Interviewer: The target is the mitochondrial import receptor subunit TOM20 from Orbiliaceae: MQTSQIITASAVTAVALTLAYALYFDHRRRHDADFRKSLARERRKHARAQKAEVEAEVENQKSQLRAAVMAANEEGYPEGVEEREAYFMNEVAMGESLLSLGETKAVDAALCFYKALKVYPDPPNLIGIYEKTVPKHVLDILGQAIALGDSSILSSEPIE

The starting minibinder is: EDEEEEFEEMMEDFEEEMEEMMEELEATSDDDTRRWKRFQLNALKIFFKILKKRLKKLLEEED

Structure prediction before any mutation:
């Protein structure tokens, strides 16, 4: 009687603990899955928002650069050799000064080097000099400026 | 060390190119061509000056 009751009580307790654990584990697993799914949605939202913010910042930089390149090309460049030389020297000096201010002025510096490039008599030669003397991040922006300017300047030449 | 050596090589390359351009300038009889070559020479001088300034700044930071 006593031994039978103990065996029965132990078996019932073991079954109850197993069921409680199984129910707890199943409940926790369901809630963890829903929580993970909710958390994954939040992470995807955050990642999409962060990506959109980065893309907006890059697009703003491109837009600012495009506007500046277009404005410089509309304003025009000096045509005389001595006037071009003076313009070149001023833009290079300003660009170097802006580089010393750090990354916040990288776009402005790249624009200065772009303008200097526009008046230089041998552009490939100057690009070679820039590759040795201009920081890489500014060179990347300069490359974008050149591409934007070429797209603008690559208007179809007249009649063939 | 490696960086200083790279600056020295670049400065030697610039000096060599400047010497070549000075020789071309002296050999050029066309006034318009001479004006453009002088411009290019002055541009090389400016970039050489920039590199010297950066090397000086680099050495000061190591002090």
């Amino acid at each position: 009687m006593q031994t039978s009751q103990i065996i029965t009580a132990s078996a019932v307790t073991a079954v109850a603990l197993t069921l409680a654990y199984a129910l707890y584990f199943d409940h926790r697993r369901r809630h963890d899955a829903d929580f993970r799914k909710s958390l994954a949605r939040e992470r995807r939202k955050h990642a999409r928002a962060q990506k959109a913010e980065v893309e907006a910042e890059v697009e703003n930089q491109k837009s600012q650069l495009r506007a500046a390149v277009m404005a410089a090309n509309e304003e025009g460049y000096p045509e005389g050799v001595e006037e071009r030389e003076a313009y070149f020297m001023n833009e290079v000096a300003m660009g170097e000064s802006l580089l010393s201010l750090g990354e916040t002025k990288a776009v402005d510096a790249a624009l200065c080097f772009y303008k200097a490039l526009k008046v230089y008599p041998d552009p490939p030669n100057l690009i070679g000099i820039y590759e040795k003397t201009v920081p890489k991040h500014v060179l990347d922006i300069l490359g974008q400026a050149i591409a934007l300017g070429d797209s603008s300047i690559l208007s179809s030449e007249p009649i063939e | 060390e490696d960086e200083e050596e790279e600056f020295e090589e670049m400065m030697e390359d610039f000096e060599e190119e400047m010497e070549e351009m000075m020789e071309e300038l002296e050999a050029t009889s066309d006034d318009d061509t001479r004006r453009w070559k002088r411009f290019q020479l002055n541009a090389l001088k400016i970039f050489f000056k920039i590199l010297k300034k950066r090397l000086k700044k680099l050495l000061e930071e190591e002090d």

Designer: Every structure and effect here is predicted, and none rests on measured binding.

Interviewer: Does mutating the binder's Asp13, Glu17 and Phe39 all to Tyr reduce its predicted affinity?

Designer: Yes, sharply, with no reliable placement on the target. Asp13 and Glu17 contribute little contact, but Phe39 nestles among the target's Arg84, Glu85, Phe88, Tyr120 and Pro121. An added hydroxyl may fit poorly there. The starting design remains our template, the best so far.

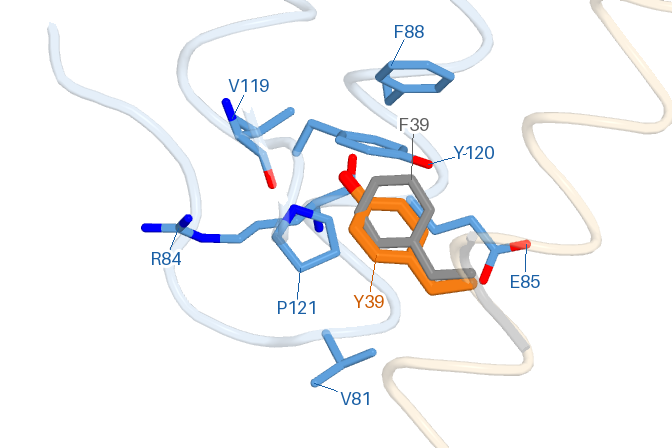
Phe39 to Tyr, overlaid on the template's pose near Phe88 and Tyr120, with the old side chain gray, the new one orange and target residues blue. The close-ups each come from a single predicted structure, whose polar contacts are dashed; only those that persist from model to model count as bonds in the text.

Interviewer: Would you expect Arg35 to Ser with Gln40 to Asn to help the binder engage?

Designer: No, it should hinder engagement badly, and no dependable pose emerges. In the template, Arg35 forms a salt bridge with the target's Glu82 and touches Val81, while Gln40 rests on its Tyr120 and Pro121. The shorter replacements may not reach.

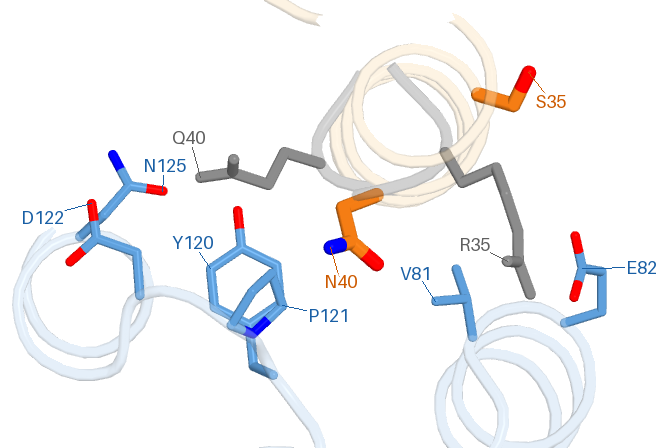
Gln40 to Asn and Arg35 to Ser, overlaid on the template's pose near the target's Glu82, Tyr120 and Pro121.

Interviewer: With Glu1 to Ser and Trp36 to Glu, would it hold on more firmly?

Designer: Yes, more firmly in the prediction. Position 1 makes no lasting contact either way. Glu36 keeps tryptophan's contacts with the target's Val81 and Pro121 and turns packing against Arg84 into a salt bridge, while the binder's Phe39 gains Val81. The charge pairing may help, though it isn't tested alone. This becomes the template.

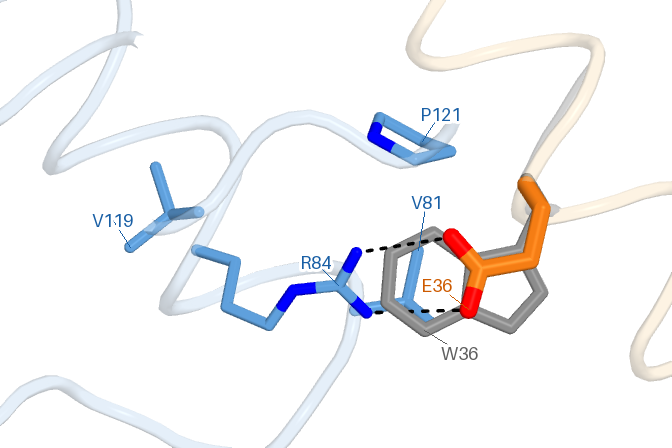
Trp36 to Glu beside the target's Val81, Arg84 and Pro121.

Interviewer: Do Glu36 to Leu, Gln40 to Met and Ala43 to Leu make a better or a worse binder?

Designer: A far worse one is predicted, with its position unresolved. Leucine cannot keep the salt bridge to the target's Arg84, and methionine removes a polar group beside its Tyr120. The binder's Ala43 sits against the target's Phe88 and Tyr120, where leucine may be too bulky.

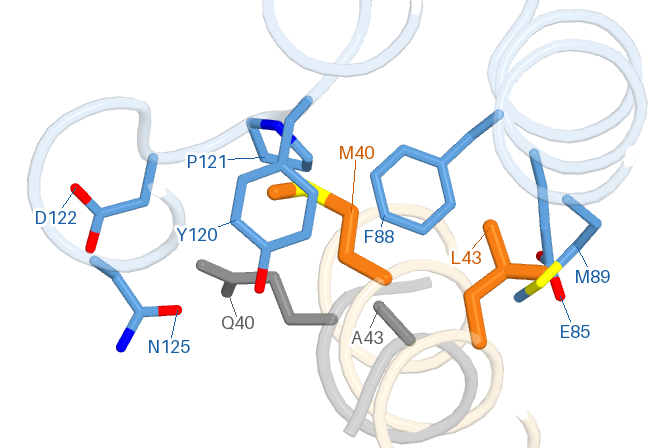
Gln40 to Met and Ala43 to Leu, overlaid on the template's pose near the target's Phe88 and Tyr120.

Interviewer: Do Phe39 to Ala, Phe47 to Ile and Ile50 to Ser lower the predicted affinity?

Designer: Yes, greatly, and the docking becomes uncertain. The template's Phe47 fills a largely hydrophobic patch formed by the target's Phe88, Val92, Leu126, Ile129, Tyr130 and Thr133. Removing both rings probably strips out the interface's core, and serine offers less than Ile50 against the target's Glu96.

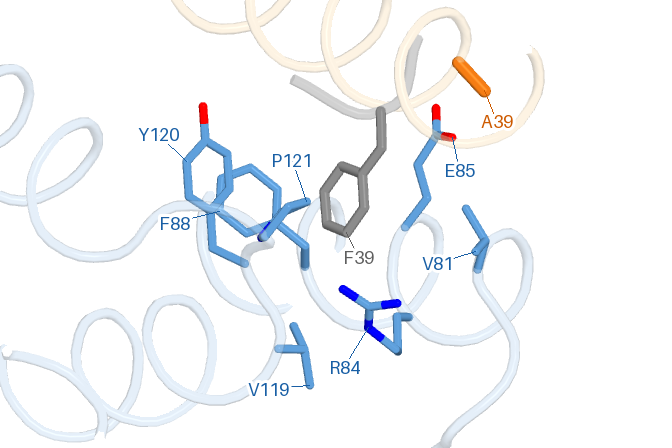
Phe39 to Ala, overlaid on the template's pose near the target's Phe88, Tyr120 and Pro121.

Interviewer: Should Glu36 to Ile, Phe39 to Ile and Phe47 to Trp help engagement?

Designer: No, they should hinder it severely, and no trustworthy arrangement appears. Ile36 cannot pair with the target's Arg84. The other replacements are hydrophobic, but branched isoleucine and larger tryptophan may not match spaces that suit a flat phenyl ring.

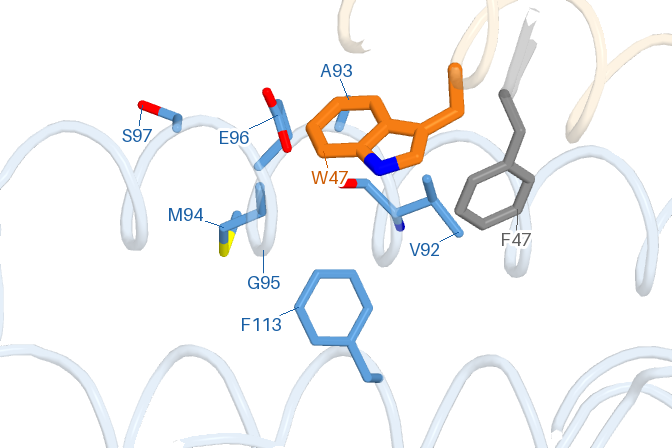
Phe47 to Trp, overlaid on the template's pose near the target's Val92, Glu96 and Phe113.

Interviewer: Would Arg35 to Lys with Ala43 to Tyr give a firmer hold?

Designer: No, a much weaker one is expected, without a settled pose. Lysine keeps the charge facing the target's Glu82, so I suspect the tyrosine, which puts a large ring where a methyl group meets the target's Phe88 and Tyr120.

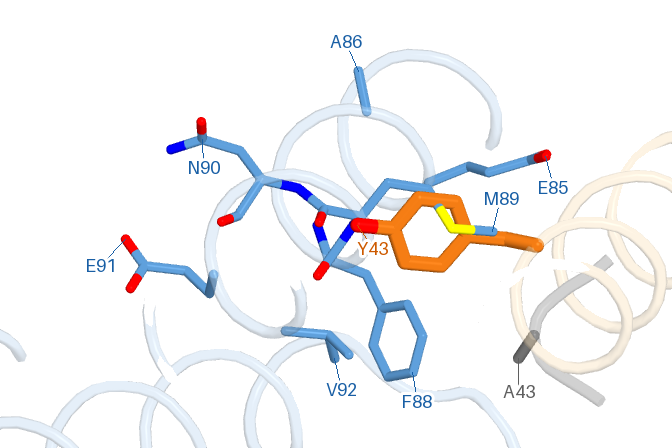
Ala43 to Tyr, overlaid on the template's pose near the target's Glu85, Phe88 and Met89.

Interviewer: How would you assess Phe14 to Tyr, Phe39 to Met and Phe47 to Tyr?

Designer: As a much worse binder in the prediction, with no clear placement. The template's Phe14 lies against the target's Ile129 and Lys132. Hydroxyls at binder positions 14 and 47 may be costly to bury, and flexible methionine may fill Phe39's space poorly.

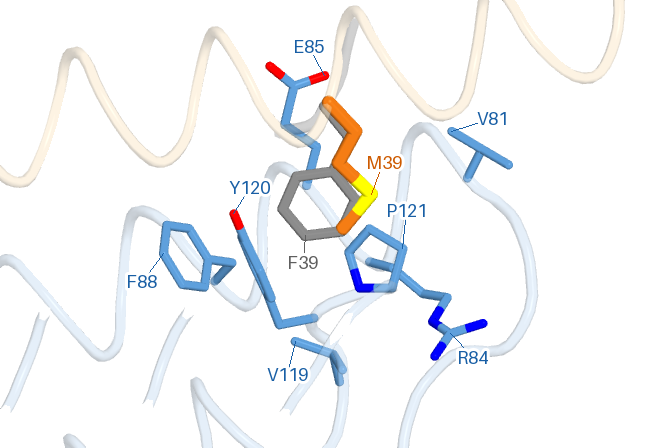
Phe39 to Met among the target's Arg84, Phe88, Tyr120 and Pro121.

Interviewer: Do Met10 to Ala, Phe14 to Leu and Gln40 to Glu reduce affinity?

Designer: No, they raise the predicted affinity. Ala10 and Leu14 largely withdraw from the target's Lys132, which the binder's Asp13 now meets, and Leu14 still touches Ile129. Glu40 keeps glutamine's contacts with the target's Tyr120 and Pro121, while the binder's Asn42 loses packing against Glu85 but keeps its hydrogen bond. These contacts don't clearly explain the gain. All three mutations enter the template.

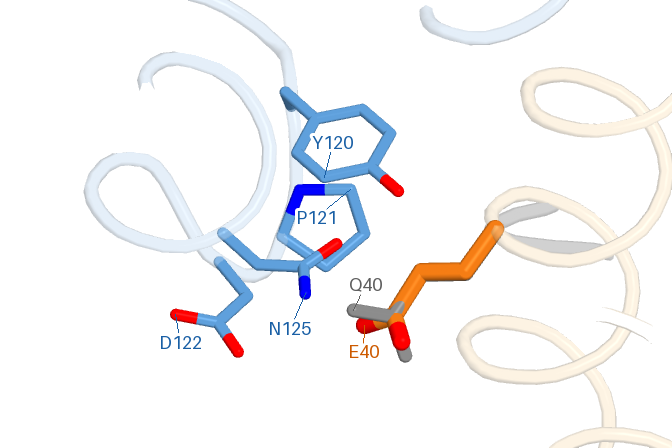
Gln40 to Glu beside the target's Tyr120, Pro121 and Asp122.

Interviewer: Would you expect Leu14 to Gly, Glu40 to Ser and Arg54 to Phe to help?

Designer: No, engagement should suffer heavily, and the binder finds no convincing position. Arg54 makes a salt bridge to the target's Glu96 and a hydrogen bond to its Thr133 backbone, neither possible for phenylalanine. The other mutations remove packing surface, and glycine may loosen the binder's first helix.

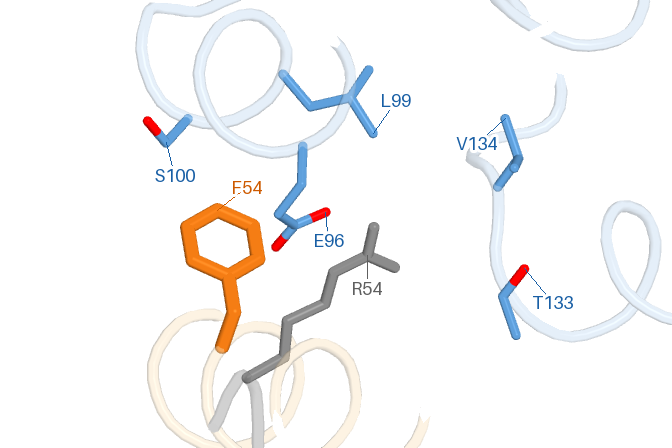
Arg54 to Phe, overlaid on the template's pose near the target's Glu96 and Thr133.

Interviewer: Would Glu40 to Leu, Asn42 to Lys and Ala43 to Ile tighten the grip?

Designer: No, the modelled grip is far weaker and the pose unreliable. Lysine might pair with the target's Glu85, but it replaces Asn42's existing hydrogen bond there, and Leu40 removes a charge. Once again, enlarging the binder's Ala43 accompanies a large loss, suggesting crowding, though it never changes alone.

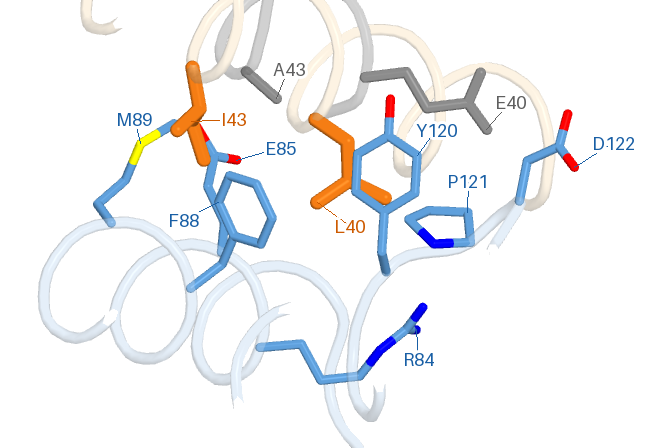
Ala43 to Ile and Glu40 to Leu, overlaid on the template's pose near the target's Phe88, Tyr120 and Pro121.

Interviewer: Better or worse with Arg35 to Lys, Glu36 to Leu and Leu44 to Glu?

Designer: Far worse, by prediction. Lys35 preserves the salt bridge to the target's Glu82, but Leu36 loses the one to Arg84. Glu44 only grazes the target's Ile129, a hydrophobic surface likely to prefer leucine. The binder shifts, and its Asp13, Leu14 and Phe39 lose contacts too.

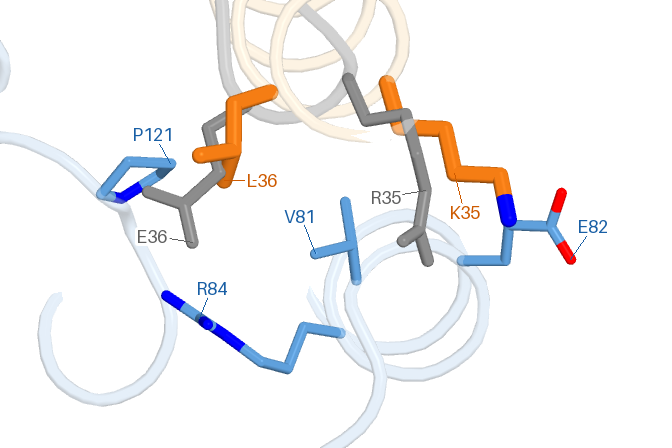
Glu36 to Leu and Arg35 to Lys beside the target's Val81, Glu82 and Arg84.

Interviewer: Does Arg35 to Phe with Glu40 to Asp weaken predicted binding?

Designer: Yes, greatly, leaving the placement in doubt. Phenylalanine cannot pair with the target's Glu82. Aspartate keeps the charge at binder position 40, but offers a shorter chain to lay against the target's Tyr120 and Pro121.

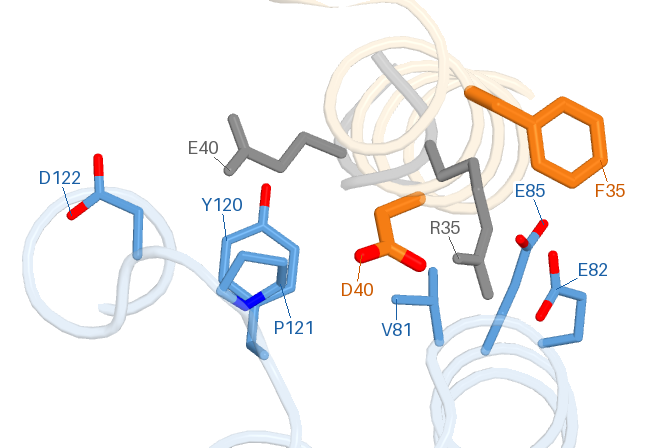
Arg35 to Phe and Glu40 to Asp, overlaid on the template's pose near the target's Glu82, Tyr120 and Pro121.

Interviewer: Should Glu17 to Ser, Ile46 to Leu and Arg54 to Ile improve engagement?

Designer: No, they should impair it considerably. Ser17 drops the template's salt bridge to the target's Lys132. Ile54 gives up the bonds to its Glu96 and Thr133, although the binder's Lys53 picks up Glu96. Leu46 extends from the target's Met89 to Val92, apparently too little compensation.

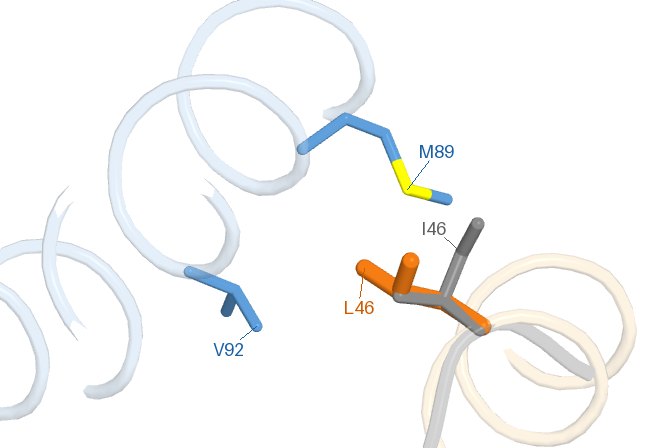
Ile46 to Leu beside the target's Met89 and Val92.

Interviewer: Would Glu17 to Met, Met22 to Arg and Ile46 to Phe hold the target more firmly?

Designer: Yes, a firmer hold is predicted. Met17 trades the salt bridge to the target's Lys132 for contact with Ile129, and Phe46 spreads from its Met89 across Val92 and Ala93. Binder position 22 stays out of contact. Broader hydrophobic coverage plausibly helps, and all three carry forward into the template.

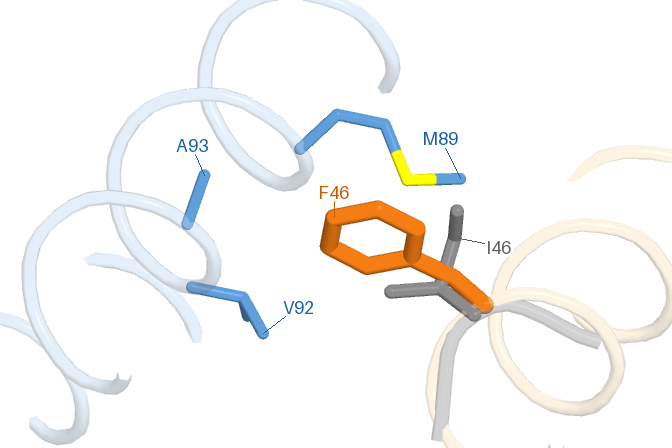
Ile46 to Phe against the target's Met89, Val92 and Ala93.

Interviewer: What kind of binder results from Asp32 to Glu, Glu36 to Trp and Phe46 to Leu?

Designer: A comparable one, in the prediction. Position 32 makes no lasting contact. Trp36 lies against the target's Arg84 without a salt bridge, Leu46 gives up its Ala93, and the binder's Phe39 loses Val81. So neither Glu36 nor Phe46 seems indispensable. The template stays.

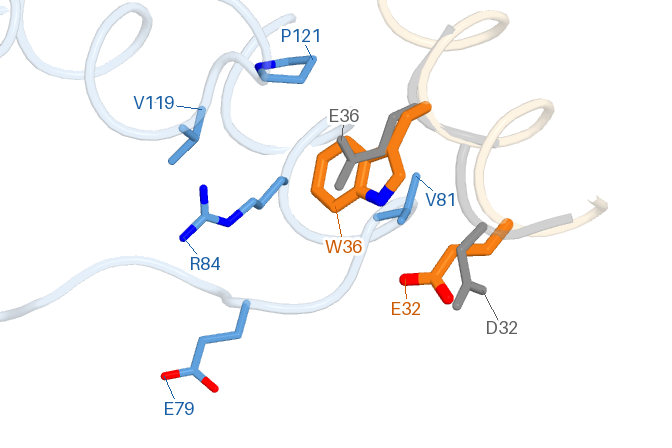
Glu36 to Trp and Asp32 to Glu near the target's Val81, Arg84 and Pro121.

Interviewer: Do Phe46 to Tyr, Phe47 to Leu and Leu51 to Lys reduce predicted affinity?

Designer: Yes, they reduce it. Tyr46 keeps the same contacts, and Lys51 adds a salt bridge to the target's Glu96 and a hydrogen bond to Thr133. But Leu47 retains only the target's Phe88, and contacts elsewhere rearrange. The emptied hydrophobic patch probably outweighs the polar gains.

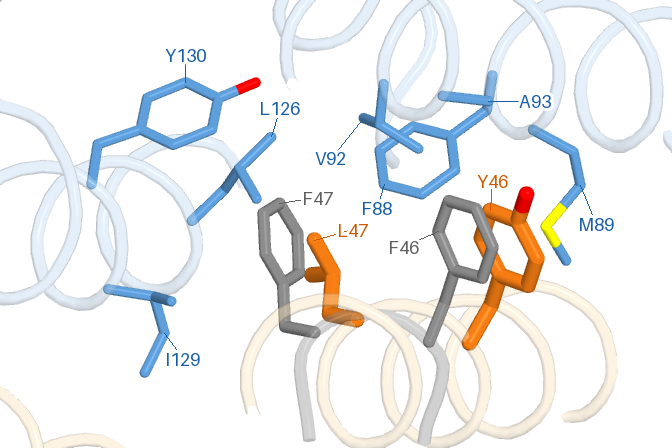
Phe47 to Leu and Phe46 to Tyr near the target's Phe88, Met89, Val92 and Ile129.

Interviewer: Would you expect Arg35 to Gly, Asn42 to Gln and Phe47 to Tyr to help?

Designer: No, they should hinder engagement. Gly35 loses the salt bridge to the target's Glu82, and Gln42 the hydrogen bond to its Glu85. Tyr47 hydrogen-bonds to the target's Thr133 but leaves Phe88 and Leu126, perhaps repositioned by its hydroxyl. Any of these could contribute.

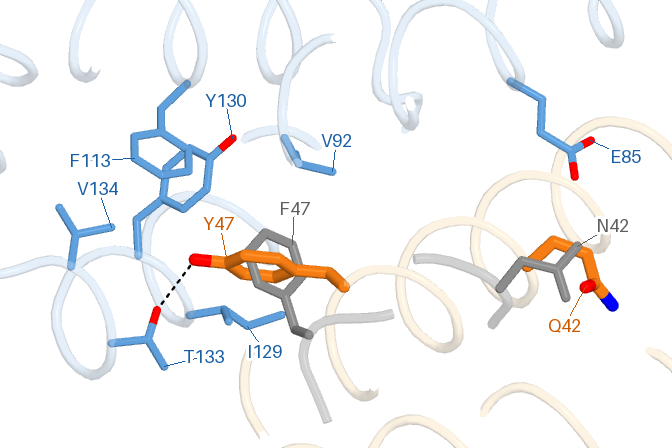
Phe47 to Tyr and Asn42 to Gln near the target's Glu85, Val92 and Thr133.

Interviewer: With Asp13 to Gly, Phe47 to Leu and Leu51 to Glu, is the hold firmer?

Designer: No, it is predicted to be much weaker. Gly13 abandons a salt bridge with the target's Lys132, and Leu47 reaches only its Val92 and Ile129. Glu51 still touches the target's Thr133 but brings negative charge close to Glu96, probably causing repulsion.

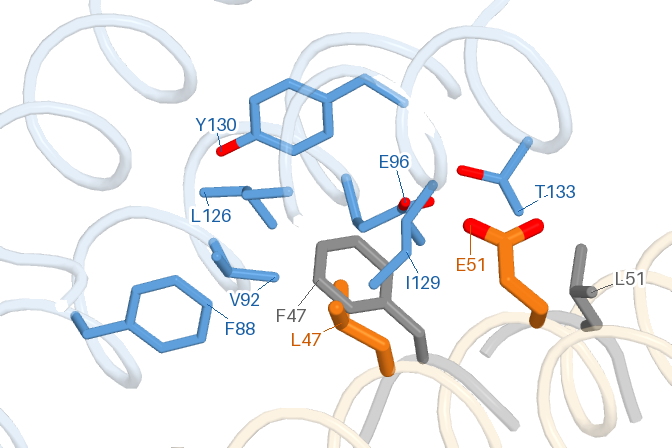
Phe47 to Leu and Leu51 to Glu near the target's Val92, Glu96 and Ile129.

Interviewer: Which candidate comes out best overall?

Designer: The template carrying Glu1 to Ser, Met10 to Ala, Phe14 to Leu, Glu17 to Met, Met22 to Arg, Trp36 to Glu, Gln40 to Glu and Ile46 to Phe. Its interface is confidently modelled, and it is predicted to bind far better than the start: SDEEEEFEEAMEDLEEMMEEMREELEATSDDDTRREKRFELNALKFFFKILKKRLKKLLEEED

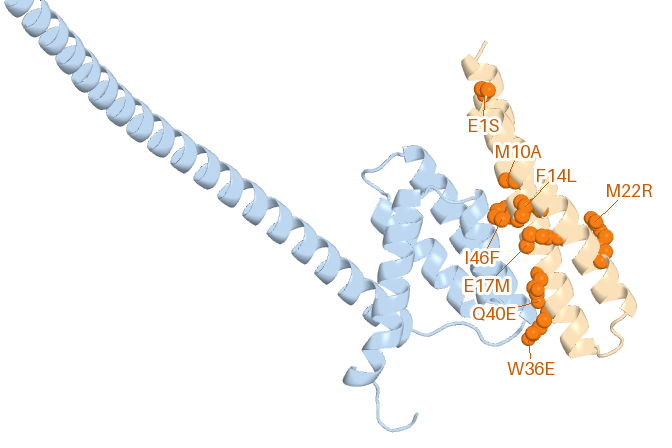
The final complex, with the target pale blue, the binder pale orange and side chains that differ from the start as orange spheres.

Interviewer: What does this target want from a binder?

Designer: Since mutations come in groups, individual preferences are inferences. The predictions favor phenylalanine at binder positions 39 and 47, on either side of the target's Phe88, with a small Ala43 between them. Around that core, they favor hydrophobic Leu14, Met17 and Leu44 against the target's Ile129, and Phe46 or perhaps leucine over its Met89 and Val92.

At the edges, they favor the binder's Arg35, Arg54 and Asp13 opposite the target's Glu82, Glu96 and Lys132 respectively, and Asn42 bonding to its Glu85. Binder position 36 accepts glutamate or tryptophan. Position 40 fares best with glutamate or glutamine, suggesting a long polar chain, even though the target's Asp122 is nearby.

They argue against replacing either central phenylalanine, enlarging Ala43, removing the positive charges at 35 and 54, or putting acidic side chains at binder positions 44 and 51.